# An antibody Fv against the sporulation protein YabP

The surface our binder covered was a stretch of strands and an adjoining loop on YabP, a sporulation protein from Eubacteriales. There, greasy side chains lay among charged ones.

Target: MIHITQRAHMSLTGLEKVISMEPELVEVETTADHLAIKGQNLHAEKLDMEKGELQLTGTIQGMLYSDKKGKKKAAAIAKRLFR

Starting Fv: VH: EVQLQQSGPELVKPGASVKMSCKASGYSFTGDFMHWVKQKPGQGLEWIGYIILNSGYTKYNEKFKGKATLTSDKSSSTAYMELSSLTSEDSAVYYCARGVDLEYWGQGTLVTVSA VL: DIVMTQSPATLSVTPGDRVSLSCRASQSVFDMLHWYRQKSHESPRLLIKYATKLESGIPSRFSGSGSGSDFTLSINSVEPEDVGVYYCQNALSSPKTFGSGTKLEIK

A model of the two together, with the target as the first chain:
């Protein structure tokens, strides 16, 4: 589940893996999805791998979802976000 | 089964450049990240940066910007690191490590900078 | 940059001892912390990821605990094969810095 507010606060559950946590790119895997988030000054306010929880703040500029079974690799997603 | 084979040891003169390789075989579910790590003799580990093999996207430790250049050849599943303007401070073993969480490590490439 | 501070620098023990190795991050990494062991003349090996998750093939005498900025690697009964240098690593964000290491020796 993903919640986003106008202040660019994102809450995410079902987190299984953190692929990248950079100020300009956050990439994660959930139970169902591969999610890439492009932004500025992105940082975690809360991250708990046991509970599968992430609270992310910053300026969100773009997001790309893919199904994990047909998912694009992190390389392909990063390329599309950093043109 | 993931395996990483690094190029052999290098003996080079100060001021020269060196380019080493890291060839990946086997499939990795953790993605195409290849990290590079420096270890001077008798010292700890320093993270240099990573390259995403398929796209060529790189992220560097600021300390190594201008010293290290990471490239890749996705057709051969090989990552490269070039070190420029070598000094004695660059004498070290350089490891490649594959995976988002550095799950798989190569055997290391010894670089010795000697006049 | 997140500075990873490990203590002690060297730990000399007798086989069978319970030992604890400390790692402190200069700012929170939540549970995004990895532990590695490097035996003499070998590449580092990932032991524990996400502070507590034991990697496949690592003996159950190894365990990890902590979150935020304070972390511990424990070996509940040290064996001679455990000799080596143990590193913690910031796994949260770049630069993914390592600690200075704790050398584990047998007396």
């Amino acid at each position: 589940m993903i919640h986003i507010t106008q202040r660019a606060h994102m809450s995410l559950t079902g987190l299984e893996k953190v692929i990248s946590m950079e100020p300009e790119l956050v990439e994660v895997e959930t139970t169902a999805d591969h999610l890439a988030i492009k932004g500025q000054n992105l940082h975690a306010e809360k991250l708990d791998m046991e509970k599968g929880e992430l609270q992310l703040t910053g300026t969100i500029q773009g997001m790309l979802y893919s199904d994990k079974k047909g998912k694009k690799k992190a390389a392909a997603i990063a390329k599309r976000l950093f043109r | 089964e993931v395996q990483l084979q690094q190029s052999g040891p290098e003996l080079v003169k100060p001021g020269a450049s060196v380019k080493m390789s890291c060839k990946a075989s086997g499939y990795s579910f953790t993605g195409d990240f290849m990290h590079w790590v420096k270890q001077k003799p008798g010292q700890g580990l320093e993270w240099i940066g990573y390259i995403i093999l398929n796209s060529g996207y790189t992220k560097y430790n600021e300390k190594f910007k201008g010293k290290a250049t990471l490239t890749s050849d996705k057709s051969s599943s090989t990552a490269y690191m070039e070190l420029s303007s070598l000094t004695s401070e660059d004498s070290a073993v350089y490891y490649c490590a594959r995976g988002v969480d550095l799950e798989y490590w190569g055997q290391g490439t010894l670089v010795t900078v000697s006049a | 940059d997140i500075v990873m501070t490990q203590s002690p620098a060297t730990l000399s023990v007798t086989p069978g001892d319970r030992v604890s190795l400390s790692c402190r991050a200069s700012q929170s990494v939540f549970d995004m912390l990895h532990w590695y062991r490097q035996k003499s003349h070998e590449s580092p090996r990932l032991l524990i990821k996400y502070a507590t998750k034991l990697e496949s093939g690592i003996p159950s005498r190894f365990s990890g605990s902590g979150s935020g900025s304070d972390f511990t690697l424990s070996i509940n009964s040290v064996e001679p094969e455990d000799v080596g240098v143990y590193y913690c690593q910031n796994a949260l964000s770049s630069p993914k810095t390592f600690g200075s290491g704790t050398k584990l020796e047998i007396k």

Every structure and outcome here was computed, and none was tested by experiment. Numbering runs sequentially along each chain. Binder residues are marked heavy or light, and each round started from the working design, the best so far.

## Heavy V100→F, D101→T; light F30→S, D31→N

Heavy V100 rested on the target's I19, while heavy D101 had no steady partner. Light F30 covered target A44 through L47, and light D31 lay against target D48 and M49, hydrogen-bonding to the latter's backbone.

Together, the swaps were predicted to weaken binding. No reliable pose emerged, and no single swap could be blamed.

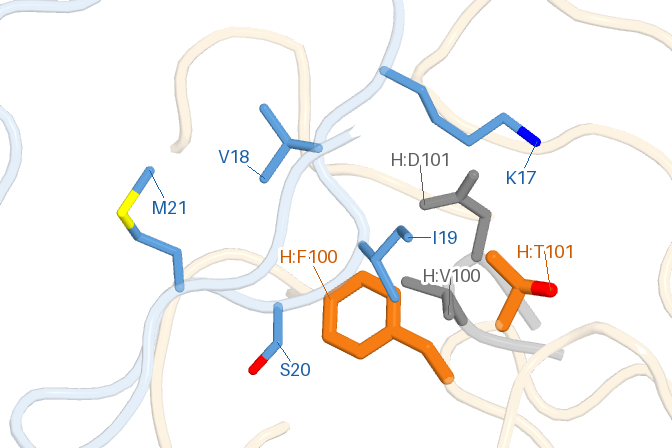
Heavy V100→F and D101→T near target K17 through M21, with old side chains gray, new ones orange and target residues blue. Only one of the repeated predictions is pictured each time, with dashes for its possible hydrogen bonds; the description keeps to bonds found in a majority of the models.

## Heavy Y27→G, V100→Y; light T52→E, L92→I

Heavy V100 met the target's I19, and light L92 its M21; the other two lacked steady contacts.

Predicted binding weakened, and the pose was uncertain. An aromatic at heavy 100 may have crowded the interface, though neither round isolated it.

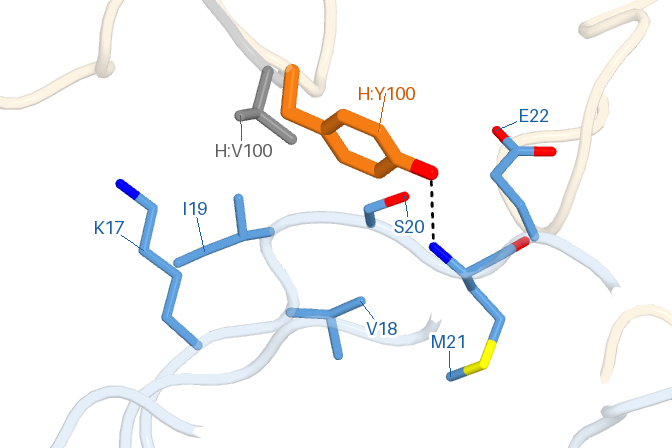
Heavy V100→Y beside target K17 through E22.

## Light D31→F

This aspartate bonded to the target's M49 backbone but sat near the like-charged target D48.

Removing the charge this way was predicted to weaken binding, with no trustworthy pose. Phenylalanine's side chain cannot hydrogen-bond, which probably outweighed any relief from repulsion.

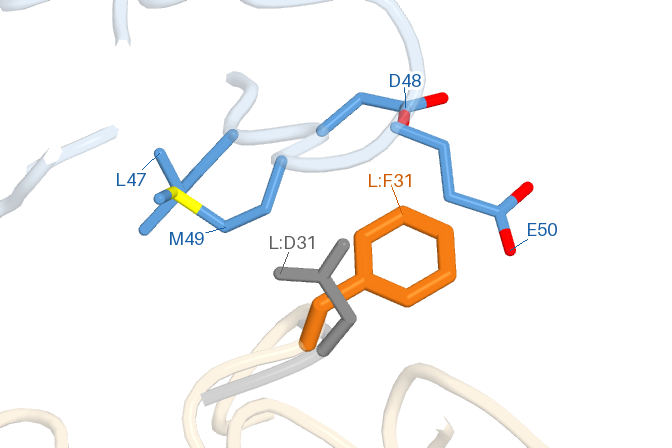
Light D31→F laid onto the earlier pose, with target L47 through E50.

## Heavy D101→N

This CDR-H3 aspartate had no steady hold on the target.

Even so, the swap weakened predicted binding and left the pose unresolved. The contacts did not explain why.

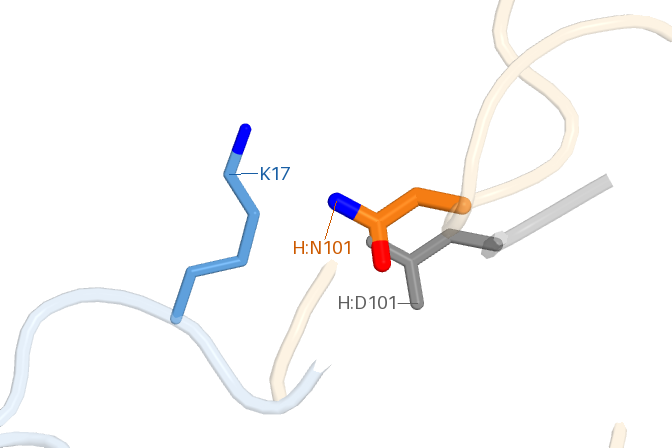
Heavy D101→N near target K17.

## Heavy F29→Y

Here a hydroxyl was added to a CDR-H1 ring without a regular target partner.

Predicted binding stayed about the same. The tyrosine met the target's K71 and hydrogen-bonded to its backbone, apparently to little benefit, and was not kept.

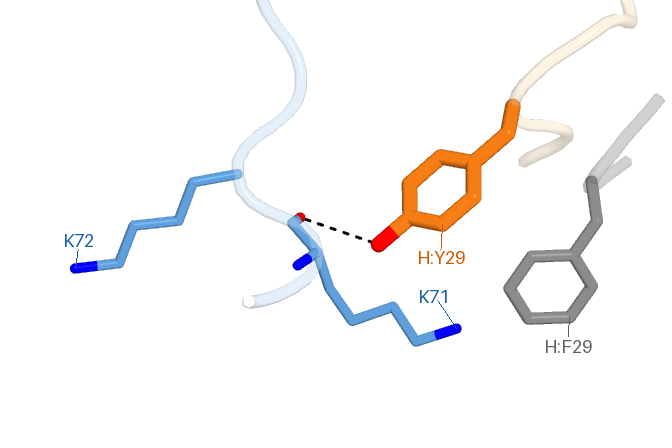
Heavy F29→Y with target K71 and K72.

## Light D31→E

This swap kept the charge but lengthened the side chain facing target D48 and M49.

It was predicted to weaken binding, and no dependable pose formed. Charge alone evidently wasn't enough; aspartate's short reach probably suited the backbone hydrogen bond.

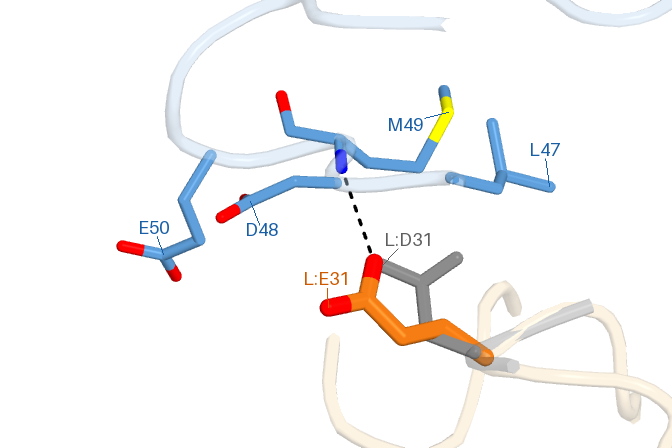
Light D31→E beside target L47 through E50.

## Heavy G31→D, I52→E; light A91→G, S94→A

Only light S94 had steady contacts, hydrogen-bonding to the target's E22 through both side chain and backbone.

The set was predicted to strengthen binding greatly and became the working design. In a shifted pose, heavy E52 formed a salt bridge with target K79 despite nearby target E27, and heavy Y57 also reached that lysine. Heavy D31's backbone bonded to target K72. Light A94 kept the backbone bond, while light G91 stayed unengaged. Reaching the lysine-rich tail may have helped, but the credit was shared.

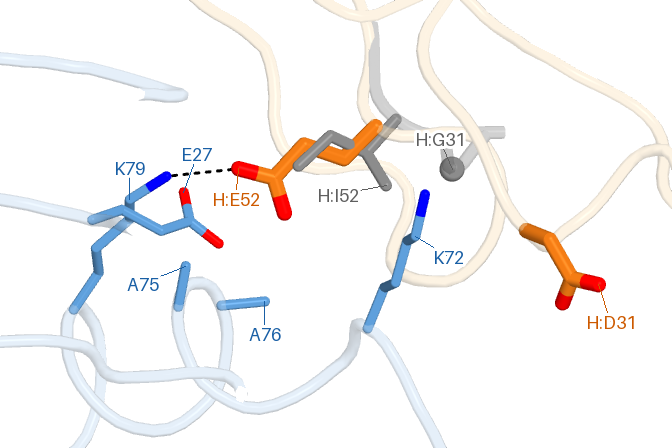
Heavy I52→E and G31→D, with the old binder laid onto the new pose, near target E27, K72 and K79.

## Heavy E52→N; light K49→I, Y50→A, S93→D

Heavy E52 paired with target K79. Light K49 sat near the like-charged target K17, light Y50 leaned on target M49, and light S93 grazed target M21 and E22.

Binding was predicted to weaken. The pose moved, the salt bridge vanished, and light A94 lost its bond to target E22. Light A50 still reached target M49, joined by light K53, but the lost polar contacts probably mattered more.

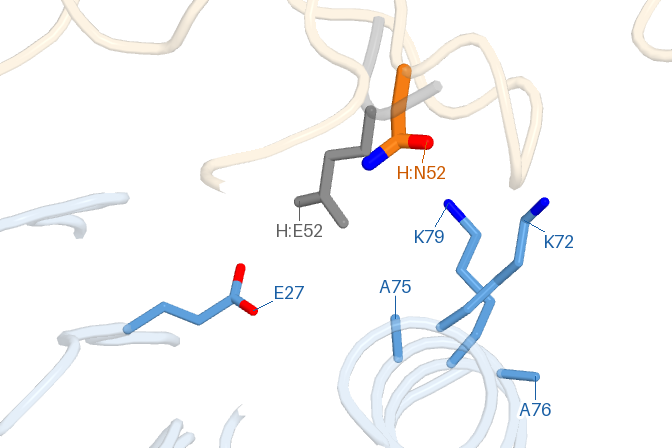
Heavy E52→N with target E27 and K79.

## Heavy E103→F

This CDR-H3 glutamate formed a salt bridge with the target's K17.

Predicted binding fell sharply. The phenylalanine found no steady partner, and a new bridge from heavy D32 to target K73 did not compensate. This lone swap suggested that the K17 charge pair mattered.

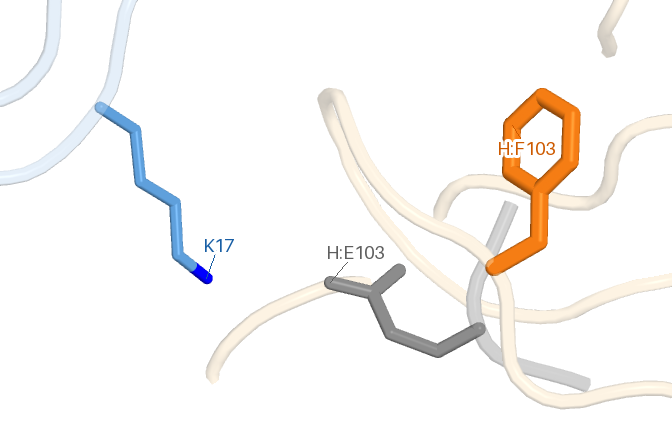
Heavy E103→F beside target K17.

## Heavy S55→A, V100→I; light F30→W, L92→I

Heavy S55 touched target A76, and heavy V100 target K17 and I19. Light F30 covered target A44 through L47, and light L92 met target M21.

These conservative-looking swaps were predicted to weaken binding greatly, leaving no credible pose. Extra bulk or altered branching may have spoiled a close fit.

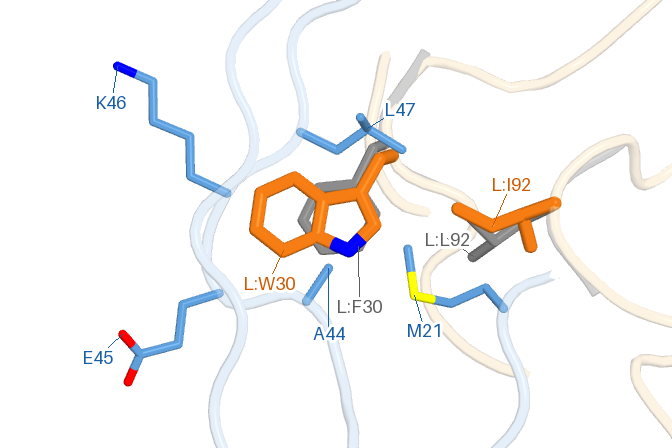
Light F30→W and L92→I with target M21 and A44 through L47.

## Light L92→W

This CDR-L3 leucine nestled against the target's M21.

Tryptophan brought a large predicted weakening, and the complex could not be placed reliably. Its broad, rigid ring probably did not fit.

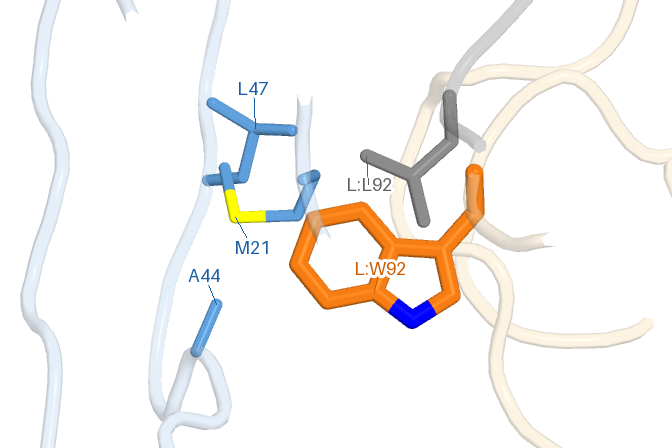
Light L92→W near target M21, A44 and L47.

## Heavy F33→V

This CDR-H1 ring pressed against the target's I19.

Trimming it was predicted to strengthen binding, and valine joined the working design. It only brushed I19, while heavy K59 gained contact with target E22. Perhaps the smaller residue let its neighbours settle closer.

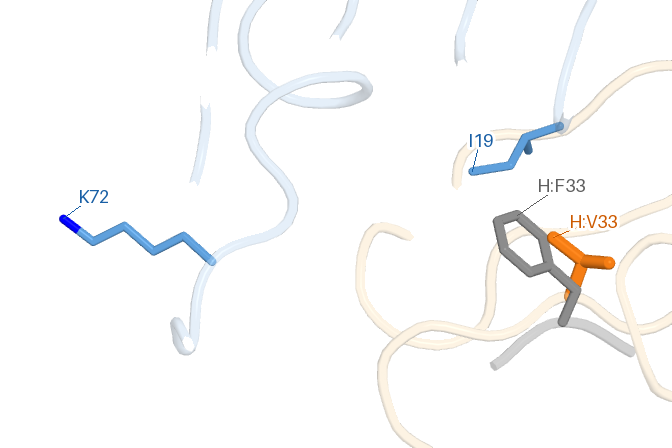
Heavy F33→V with target I19 and K72.

## Heavy S55→P; light F30→G

Heavy S55 lay against target K73 and A76, and light F30 spanned target A44 through L47.

The pair was predicted to weaken binding severely. Proline made no steady contact, and glycine merely skimmed L47. Losing the ring's broad coverage was a plausible cause, though proline may have contributed.

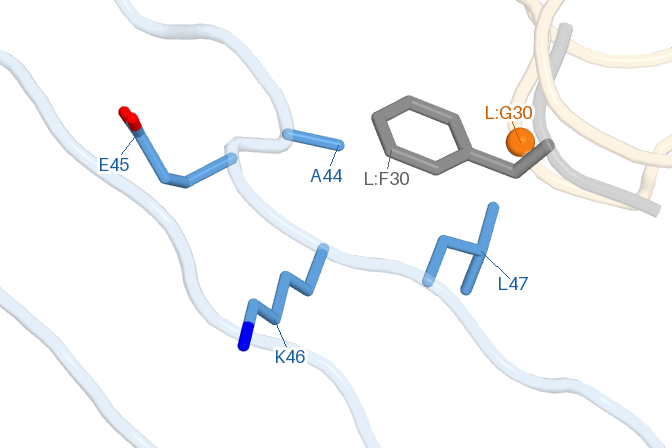
Light F30→G over target A44 through L47.

## Heavy Y57→F; light M32→L

Heavy Y57 touched and hydrogen-bonded to target K79; light M32 sat against target L47 and M49.

Predicted binding strengthened, and both swaps were carried forward. As the pose shifted, heavy F57 settled on target L25, and light L32 added target V18 to its contacts. Heavy Y50 reached target I19 and S20, and light L92 made a backbone-to-backbone bond with target M21. Closer hydrophobic packing likely helped, though neither swap was tested alone.

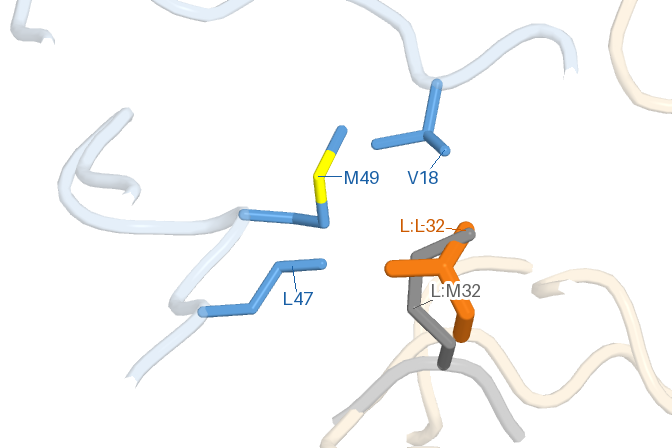
Light M32→L among target V18, L47 and M49.

## Heavy D31→G; light L92→S

Heavy D31 now only grazed target E29 and K68. Light L92 held target M21 through both packing and the backbone bond.

The swaps were predicted to weaken binding. Glycine still grazed E29. Serine kept the bond but lost the packing, and light F30 slipped off target E45 and K46. Leucine may have supported that neighbouring ring.

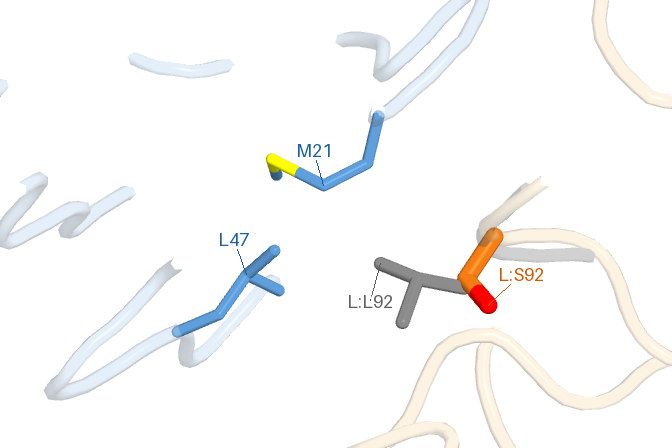
Light L92→S with target M21 and L47.

## Light L92→S, A94→S

Light L92 gripped target M21, and light A94's backbone bonded to target E22.

This time the predicted weakening was large. Light S94 regained its side-chain bond, but light S92 scarcely reached M21. The pose shifted, and heavy F57 left target L25 for K79. An added hydrogen bond apparently could not replace the lost packing.

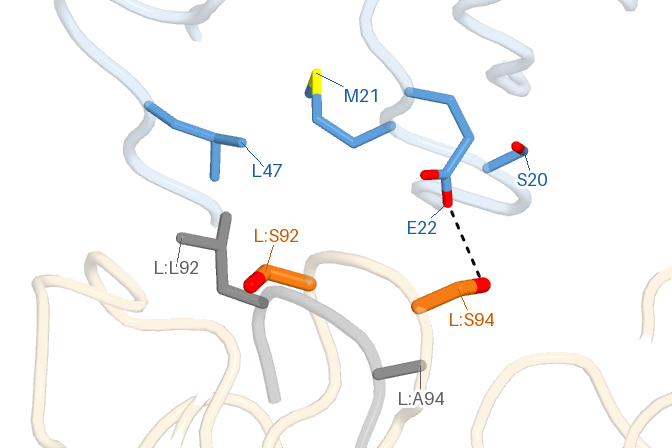
Light L92→S and A94→S near target S20, M21, E22 and L47.

## Light K96→W

This lysine hydrogen-bonded to the target's I19 backbone and lay along its S20.

Binding was predicted to become much weaker. Tryptophan hardly met I19, and the shifted pose cost heavy Y50 and F57 their packing, although heavy E52 regained its bridge to target K79. A slender, flexible donor probably suited this exposed backbone better.

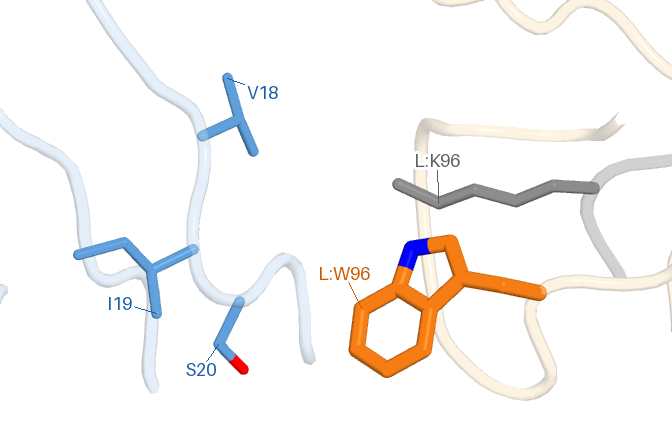
Light K96→W beside target V18, I19 and S20.

## Heavy E103→K; light F30→Y, L92→M, S93→D

Heavy E103 paired with target K17. Light F30 covered target A44 through L47, light L92 held target M21, and light S93 skimmed target S20 through E22.

The combination greatly weakened predicted binding. In the shifted pose, the K17 bridge disappeared, light Y30 bonded to target A44's backbone but covered less, and light M92 lost the backbone bond. Light D93 met target E22, as did a new salt bridge from heavy K59. The charge reversal was a likely contributor, given the earlier result at heavy 103.

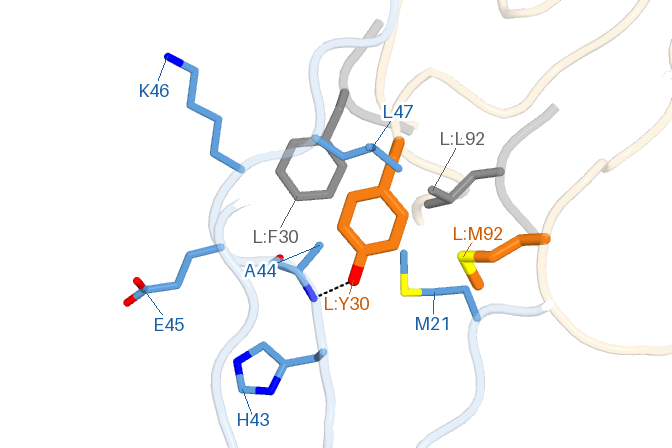
Light F30→Y and L92→M with target M21 and H43 through L47.

## What the predictions favored

The best design carried heavy G31→D, F33→V, I52→E and Y57→F, with light M32→L, A91→G and S94→A. It was predicted to bind far more strongly than the start, with a confidently modelled interface.

Final Fv: VH: EVQLQQSGPELVKPGASVKMSCKASGYSFTDDVMHWVKQKPGQGLEWIGYIELNSGFTKYNEKFKGKATLTSDKSSSTAYMELSSLTSEDSAVYYCARGVDLEYWGQGTLVTVSA VL: DIVMTQSPATLSVTPGDRVSLSCRASQSVFDLLHWYRQKSHESPRLLIKYATKLESGIPSRFSGSGSGSDFTLSINSVEPEDVGVYYCQNGLSAPKTFGSGTKLEIK

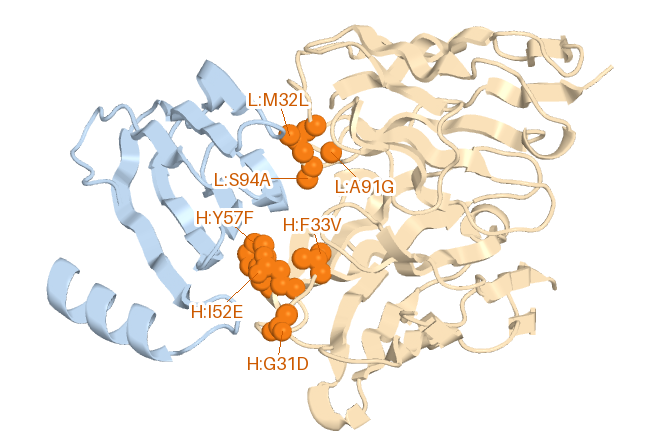
The final complex, with the target pale blue, the binder pale orange and changed side chains as orange spheres.

The predictions favored closely fitted hydrophobic side chains: light F30 across target A44 through L47, light L32 among target V18, L47 and M49, and light L92 on target M21. Heavy V100 and Y50 covered target I19, where valine was preferred to phenylalanine at heavy 33, and heavy F57 met target L25. Several of these preferences rested on combined swaps.

Around that packing, they favored an acid at heavy 103 for target K17, a short aspartate at light 31 for the target's M49 backbone, and lysine at light 96 for its I19 backbone. They argued against tryptophan at light 92 or 96, stripping away hydrophobic coverage, and assuming that a residue without target contacts, such as heavy D101, was free to change.